# Antibody Fv variants against a Corynebacterium ATPase

The target is a Corynebacterium ATPase, or possibly one domain of it: MESPPTEPLNPVTVERRILELSNLIAQGVKQVTDHLRSYRQADAEYDRAKARAQLAAEGKTVADREAAVELATVAERDARDVAEVAYSHVNRRVKAFEKELDAIRSIGANVRQMYSVAGRGEGA

The starting binder is an antibody Fv: VH: QVQLVQSGAEVKKPGASVKVSCKASGYDFDDPSVHWVRQAPGQGLEWMGYIDTVEDYTKYNEKFKGKATMTSDTSASTAYMELSSLRSDDTAVYYCARKKRFRLRYFAYWGQGTTVTVSS VL: DIVMTQSPSTLSASVGDRVTITCKASQSINKRLAWYQQKPGKAPKLLISDANKLQSGVPSRFSGSGSGTEFTLTISSLQPDDFATYFCQQGFNSSLTFGQGTKLEIK

Backbone model:
Amino acid sequence: MESPPTEPLNPVTVERRILELSNLIAQGVKQVTDHLRSYRQADAEYDRAKARAQLAAEGKTVADREAAVELATVAERDARDVAEVAYSHVNRRVKAFEKELDAIRSIGANVRQMYSVAGRGEGA
Amino acid sequence: QVQLVQSGAEVKKPGASVKVSCKASGYDFDDPSVHWVRQAPGQGLEWMGYIDTVEDYTKYNEKFKGKATMTSDTSASTAYMELSSLRSDDTAVYYCARKKRFRLRYFAYWGQGTTVTVSS
Amino acid sequence: DIVMTQSPSTLSASVGDRVTITCKASQSINKRLAWYQQKPGKAPKLLISDANKLQSGVPSRFSGSGSGTEFTLTISSLQPDDFATYFCQQGFNSSLTFGQGTKLEIK
Repeated sequence: MESPPTEPLNPVTVERRILELSNLIAQGVKQVTDHLRSYRQADAEYDRAKARAQLAAEGKTVADREAAVELATVAERDARDVAEVAYSHVNRRVKAFEKELDAIRSIGANVRQMYSVAGRGEGA
Repeated sequence: QVQLVQSGAEVKKPGASVKVSCKASGYDFDDPSVHWVRQAPGQGLEWMGYIDTVEDYTKYNEKFKGKATMTSDTSASTAYMELSSLRSDDTAVYYCARKKRFRLRYFAYWGQGTTVTVSS
Repeated sequence: DIVMTQSPSTLSASVGDRVTITCKASQSINKRLAWYQQKPGKAPKLLISDANKLQSGVPSRFSGSGSGTEFTLTISSLQPDDFATYFCQQGFNSSLTFGQGTKLEIK
């Protein structure tokens, strides 16, 4: 996401920023969806890895078997964690863009009002 | 701060359907899932499944496949659960619930519950 | 599905008592267990996550222990506000299941 515009706010610059944000949101939504799908796949693989490791675990105590499962599933857990971070990052970016879009639309209404009144003398 | 507000109580006849809503407010969740939990009168809690509101992916408890349909409207921050072909044993309180953190599977946030009563 | 079995189903106790509620899983769930409190007409409230991690705002008289297949919720000194139904729930896999509940009643 780029910084807020440094240009004066008028109907043209407001409209340009709205279009920019709309495009950034559209791109971000695709990325969010892709990362969520990747996370879901990794999470399912981690569940399967845990189940396989539990069936294969050999140990006299519950604690020993749990430790064996944890060690045997590190790769799948790490893959899920990486996918979660990727999703969270893009999701936060998209939400920030949406928040900015709401704000700039409110500013745009005020800017259009100002330009409308300026041409008529006493406003109505 | 975080609120899940559900639609109001419903009284239905057998064979009808009902759609319960769950609206989130007050906090942006990293976790897109909305879970549904059933509690029949005087009974325990039963997990029904969830929907990922970003992509409308669903996972159902096998017991409720064909009975429940979960949907969402992301623009309204609202999840829905529809119960079809209602029977008297569908009488229950239906909760929506959400996790505190993305990878945890525990529900820190609960709606107030929606009572669905099915009677002749 | 992982079956969660609670005992006892009902527990009668007096204010000041130490009470213990047990939850047994049909297979090892590591420490992936939560405890909830539910009062009549209210939604469940999360008390403990990951077997022993007390949630913010939950009184310190509540504690959880266990790993693998057996877990306990302990209230060290029962207060009037603690009379409720308690549920355990496994979070080990994505097919979530709850225990049948334990009703804690005033004696």

HC and LC mark the binder's heavy and light chains, each numbered sequentially. All structures and binding effects here are computed predictions, and none has been measured.

The site is helical and rich in charged side chains. In the starting design, the HC loops cover a patch formed by target Leu36, Tyr39 and Tyr87. Around it lie the target's basic Arg37 and Arg40 and its acidic Asp43, Asp47 and Glu84. The LC mainly meets target Lys50, Gln54 and Glu66.

Each mutant is built on the current lead, meaning the best design so far, and ranked against it.

## 1. HC Pro32 to Val and HC Tyr57 to Asp

This double mutant is predicted to bind less tightly than the starting design. HC Pro32 in CDR-H1 originally rests against target Leu36 and Tyr87, and HC Tyr57 in CDR-H2 lies against target Arg40. The mutant cannot be placed reliably on the target, so its contacts are unknown. Neither edit can be blamed alone, and both are dropped.

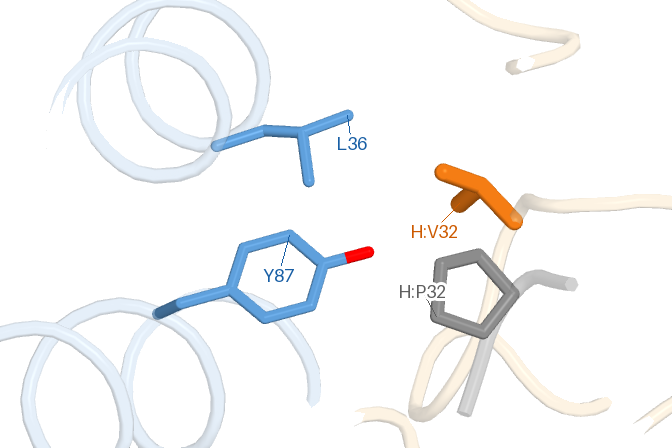
HC Pro32 to Val beside target Leu36 and Tyr87, with the old side chain gray, the new one orange and target residues blue. Only one of the repeated predictions is pictured each time, with dashes for its possible hydrogen bonds; the text goes by what most predictions agree on, which may be fewer bonds.

## 2. HC Arg103 to Ala and LC Asn30 to Tyr

Following these edits, the target is expected to be bound less well than by the current lead. HC Arg103 in CDR-H3 forms salt bridges with target Asp81 and Glu84, while LC Asn30 in CDR-L1 touches target Glu66. Alanine cannot make such bridges, which may explain the loss, but the edits come together and yield no dependable pose. Neither is kept.

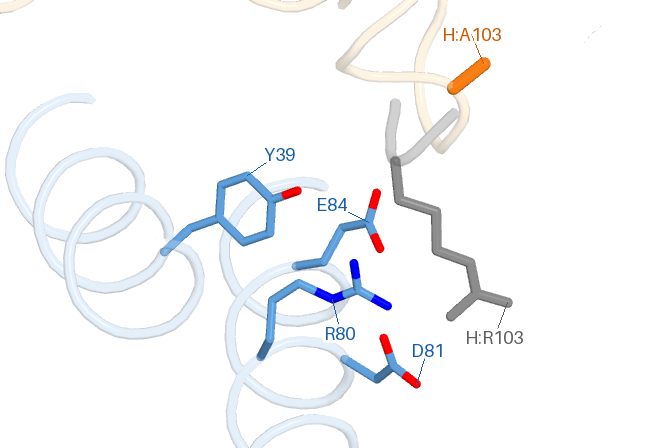
HC Arg103 to Ala, with target Tyr39, Arg80, Asp81 and Glu84.

## 3. HC Arg103 to Asn and HC Arg105 to Gly

Once both arginines are replaced, the Fv becomes a weaker binder in the model. In the current lead, HC Arg105 pairs with target Asp43 and Asp47, so the two edits strip CDR-H3 of positive charges facing two acidic patches. That is a plausible cause, although the mutant's placement is too uncertain to show it. The starting design stays.

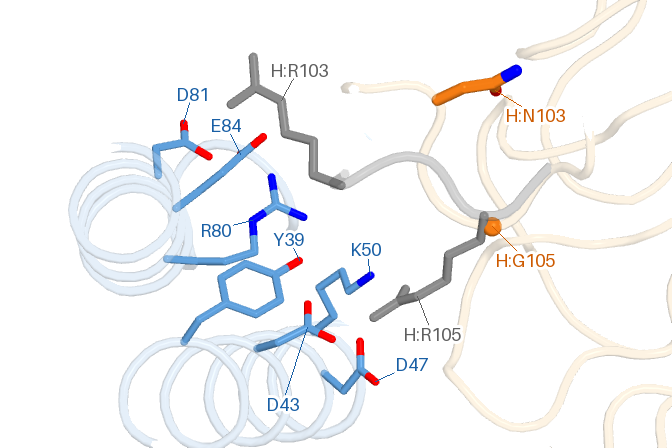
HC Arg103 to Asn and HC Arg105 to Gly, laid onto the earlier design's pose near target Asp43, Asp47, Asp81 and Glu84.

## 4. HC Arg103 to Tyr

The computed reading of this edit is a probable loss in affinity. Again no trustworthy pose emerges, but this time HC position 103 changes alone. Tyrosine offers bulk without charge, so size alone appears unable to replace an arginine beside target Asp81 and Glu84. The arginine is retained.

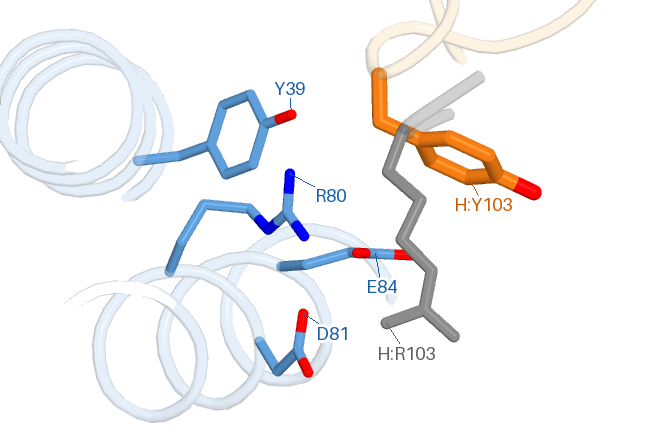
HC Arg103 to Tyr, with target Tyr39, Arg80, Asp81 and Glu84.

## 5. HC Phe102 to Pro

The proline mutant is predicted to bind far more tightly than the current lead. At this CDR-H3 position, phenylalanine contacts target Leu36, Tyr39, Glu84 and Tyr87. Proline gives up Leu36 and keeps the rest, while the backbones of HC Pro102 and HC Arg103 both gain hydrogen bonds to target Tyr39. HC Glu55 also settles against target Arg37.

A smaller, nonaromatic side chain may let the loop sit closer to the helices. This mutant becomes the current lead.

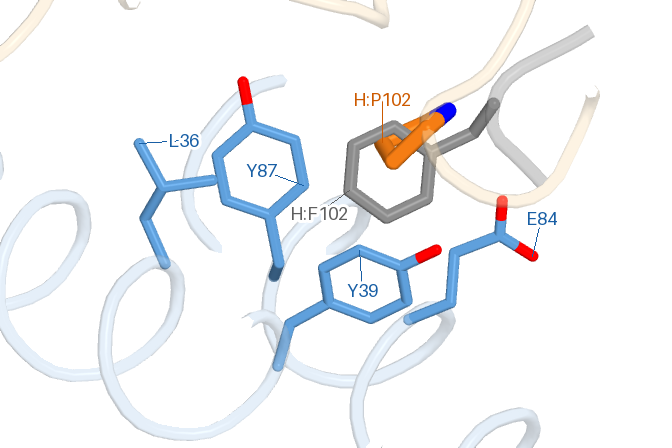
HC Phe102 to Pro among target Leu36, Tyr39, Glu84 and Tyr87.

## 6. LC Arg32 to Glu

Following this charge reversal in CDR-L1, the target is expected to be bound better. The arginine only grazes target Tyr46 and Glu70, whereas glutamate forms a salt bridge with target Lys50. The gain could come from the new bridge or from removing a positive charge near that lysine. The edit is carried forward with HC Pro102.

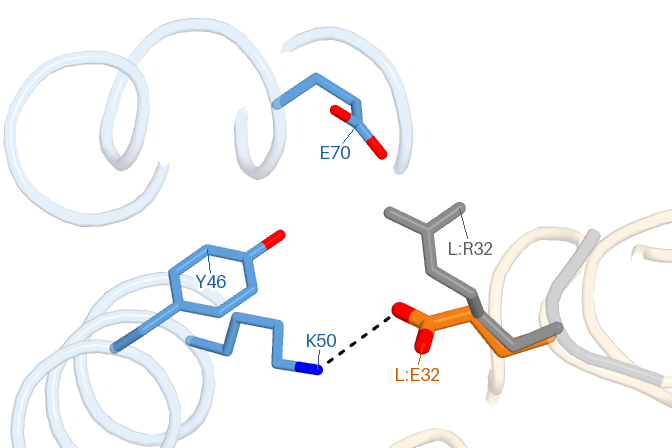
LC Arg32 to Glu, with target Tyr46, Lys50 and Glu70.

## 7. HC Asp31 to Tyr

Once this tyrosine is introduced, modelled binding weakens. Neither side chain holds a stable contact with the target from this CDR-H1 position, so the contacts do not explain the loss. HC Asp31 stays.

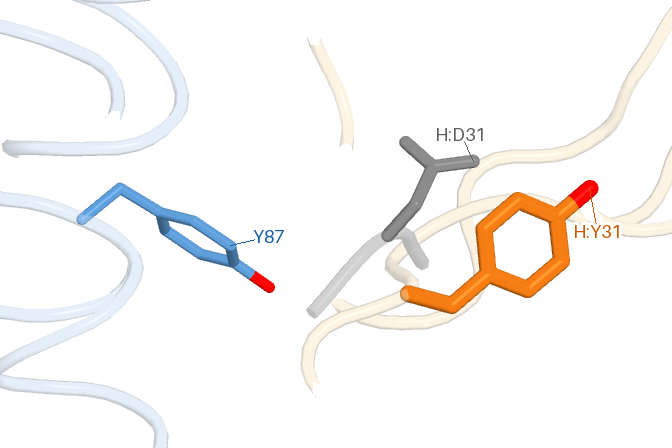
HC Asp31 to Tyr, shown with target Tyr87.

## 8. HC Asp30 to Pro and LC Ser94 to Gly

The prediction for this pair is probably no real difference in affinity. HC position 30 loses its salt bridge with target Arg92 but keeps its backbone hydrogen bond to target Tyr87. LC position 94, in CDR-L3, likewise keeps its backbone bond to target Asp47. Contact through the main chain may be why both tolerate a new side chain. The current lead is unchanged.

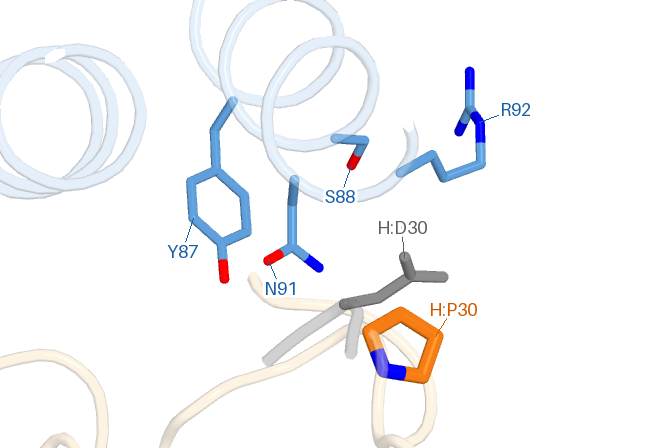
HC Asp30 to Pro, with target Tyr87, Ser88, Asn91 and Arg92.

## 9. HC Glu55 to Asp and HC Tyr57 to Asp

This CDR-H2 mutant is predicted to bind about as tightly as the current lead. The shorter HC Asp55 keeps the salt bridges to target Arg37 and Arg40 but no longer lies against Arg37. HC Asp57 still touches target Arg40 and adds a bridge to it. Elsewhere, LC Ser28 gains a hydrogen bond to target Gln54, and LC Ser94 loses its bond to target Asp47.

Extra negative charge brings no evident benefit, and neither edit is kept. The tolerance of HC Asp57 hints that replacing HC Pro32 is the trouble in mutant 1, though the backgrounds differ.

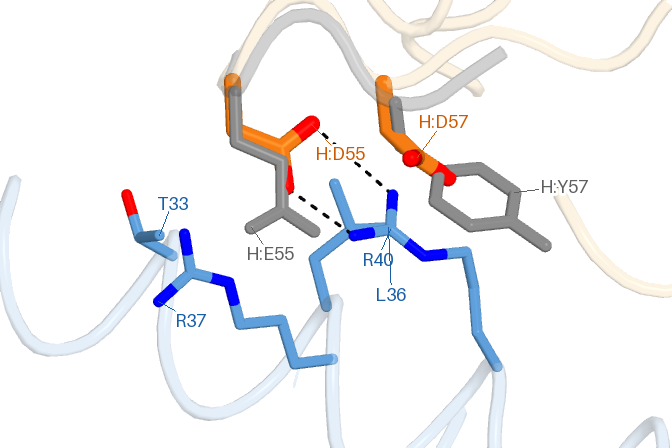
HC Glu55 to Asp and HC Tyr57 to Asp, with target Thr33, Leu36, Arg37 and Arg40.

## 10. HC Phe29 to Tyr and HC Glu55 to Trp

Following these edits, the target is expected to be held less well. HC position 29 only brushes target Asn91 and Lys95 with either ring. HC Trp55 leans on target Thr33 and Arg37 but forfeits the bridges to Arg37 and Arg40. Target Arg40 also loses HC Tyr57, pairs with HC Asp31 and sits near the like charge of HC Lys99.

Losing the acid at HC position 55 is the likelier cause, although this mutant does not isolate it. Both edits are dropped.

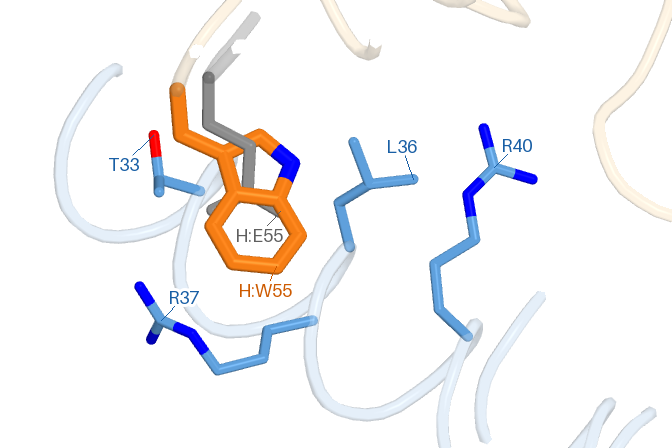
HC Glu55 to Trp, with target Thr33, Leu36, Arg37 and Arg40.

## 11. LC Glu32 to Tyr

With tyrosine introduced here, the modelled Fv is neither a tighter nor a weaker binder. The bridge to target Lys50 disappears, leaving only a glancing contact with target Tyr46. The bridge therefore seems dispensable, and the gain in mutant 6 more likely reflects removal of the arginine. The current lead keeps LC Glu32.

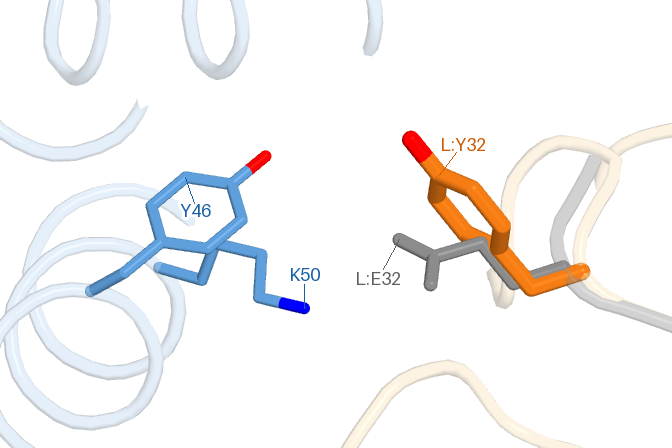
LC Glu32 to Tyr, with target Tyr46 and Lys50.

## 12. HC Arg105 to Tyr

The computed reading here is a probable large loss in affinity. The arginine bridges target Asp43 and Asp47, despite the nearby positive charge of target Lys50. Tyrosine manages only a hydrogen bond to Asp43, and LC Glu32 also loses its bridge to Lys50. Since mutant 11 tolerates that second change, the missing charge pairs with the target's aspartates are the likely cause. HC Arg105 stays.

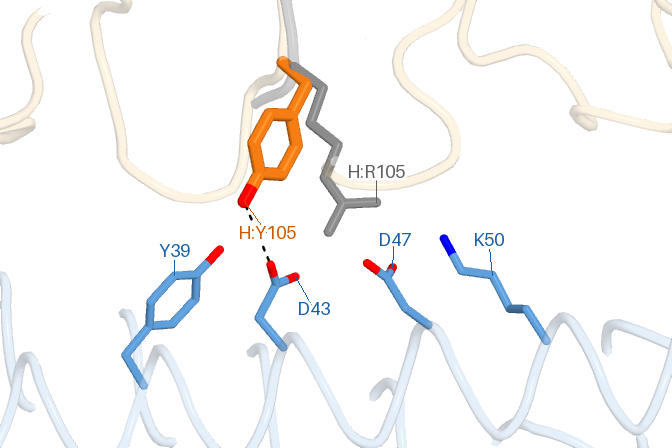
HC Arg105 to Tyr, with target Tyr39, Asp43, Asp47 and Lys50.

## 13. HC Glu55 to Asp and HC Pro102 to Leu

This mutant is predicted to bind more tightly than the current lead. HC Asp55 preserves the bridges to target Arg37 and Arg40. HC Leu102 keeps proline's contacts, including the backbone bond to target Tyr39, and also reaches target Leu36. HC Asp30 gains hydrogen bonds to target Ser88 and Asn91.

Leucine may combine phenylalanine's reach with the close backbone approach that proline allows. Neither edit is tested alone, so the credit belongs to the pair, and both enter the current lead.

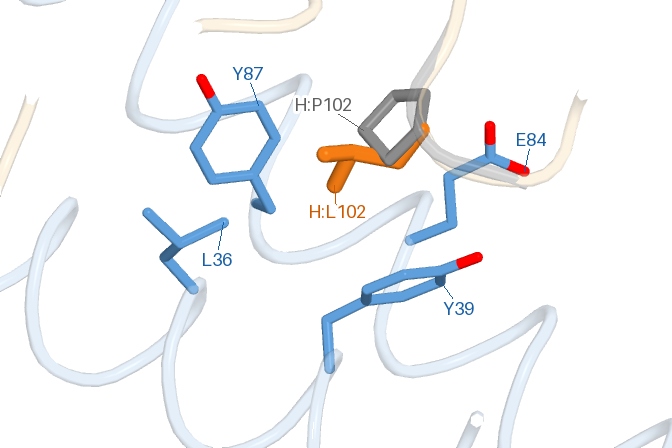
HC Pro102 to Leu among target Leu36, Tyr39, Glu84 and Tyr87.

## 14. HC Asp55 to Ala

Following this edit, the target is expected to be bound less well. Alanine loses the bridges to target Arg37 and Arg40 and merely skims target Thr33, Leu36 and Arg37. HC Val54 comes away from target Leu36, while target Arg40 trades HC Tyr57 for HC Tyr50 and lies near HC Lys99. The resemblance to mutant 10 suggests that an acid at HC position 55 keeps CDR-H2 seated against the target's arginines. The aspartate is retained.

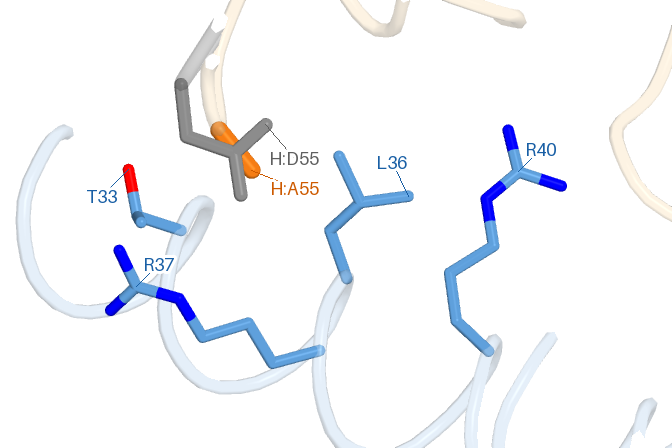
HC Asp55 to Ala, with target Thr33, Leu36, Arg37 and Arg40.

## 15. LC Asn30 to Tyr

Once this edit is introduced, predicted binding is essentially unchanged. Tyrosine keeps the contact with target Glu66 and extends to target Glu70, and LC Ser28 gains a hydrogen bond to Glu66. However, LC Ser67 loses its bond to that glutamate, and LC Glu32 loses its bridge to target Lys50. These changes may cancel, and the edit is not kept. Its neutrality further implicates the loss of HC Arg103 in mutant 2.

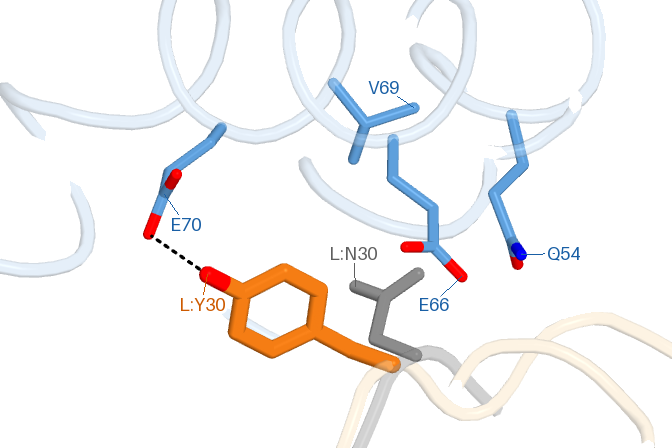
LC Asn30 to Tyr, with target Gln54, Glu66, Val69 and Glu70.

## 16. LC Asn93 to Asp

The prediction for this edit is probably no real difference. Both side chains make only faint contact with target Asp47 from CDR-L3, perhaps too little for the added charge to matter. Elsewhere, HC Arg103 comes near the like charge of target Arg80. The edit is not carried forward.

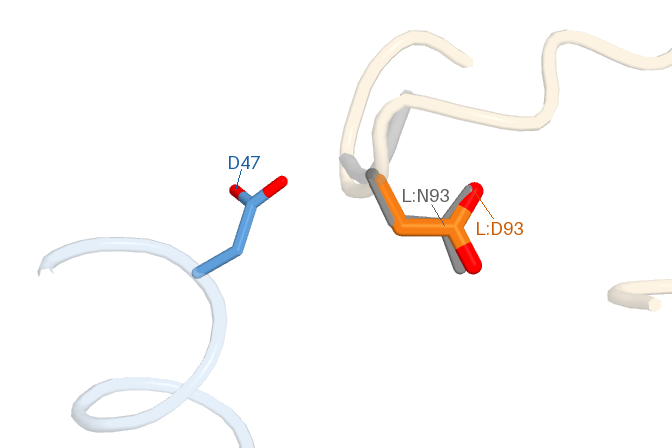
LC Asn93 to Asp, with target Asp47.

## The top-ranked design

Mutant 13 is the best of the series and is predicted to bind far better than the start. It differs from the start by HC Glu55 to Asp, HC Phe102 to Leu and LC Arg32 to Glu, and its interface is modelled with confidence.

Its sequence is: VH: QVQLVQSGAEVKKPGASVKVSCKASGYDFDDPSVHWVRQAPGQGLEWMGYIDTVDDYTKYNEKFKGKATMTSDTSASTAYMELSSLRSDDTAVYYCARKKRLRLRYFAYWGQGTTVTVSS VL: DIVMTQSPSTLSASVGDRVTITCKASQSINKELAWYQQKPGKAPKLLISDANKLQSGVPSRFSGSGSGTEFTLTISSLQPDDFATYFCQQGFNSSLTFGQGTKLEIK

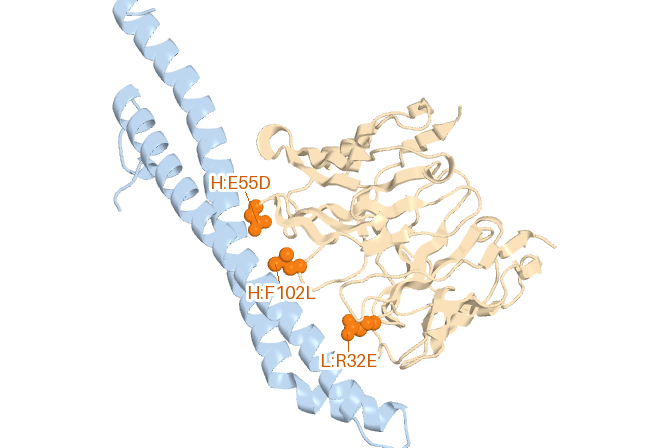
The whole final complex, with the target pale blue, the binder pale orange and side chains that differ from the start as orange spheres.

## What this target wants from a binder

The predictions favor a nonpolar contact flanked by matched charges. At HC position 102 they prefer a nonaromatic side chain, leucine in the best design, that fits among target Leu36, Tyr39 and Tyr87 while the backbone bonds to Tyr39. They favor arginine at HC position 103 for target Glu84, arginine at HC position 105 for target Asp43 and Asp47, and an acid at HC position 55 for target Arg37 and Arg40.

The LC is more permissive, with glutamate and tyrosine serving about equally at its position 32. Predicted binding suffers with arginine there, with phenylalanine at HC position 102 or tyrosine at HC position 31, and with the uncharged replacements tried at HC positions 55, 103 and especially 105.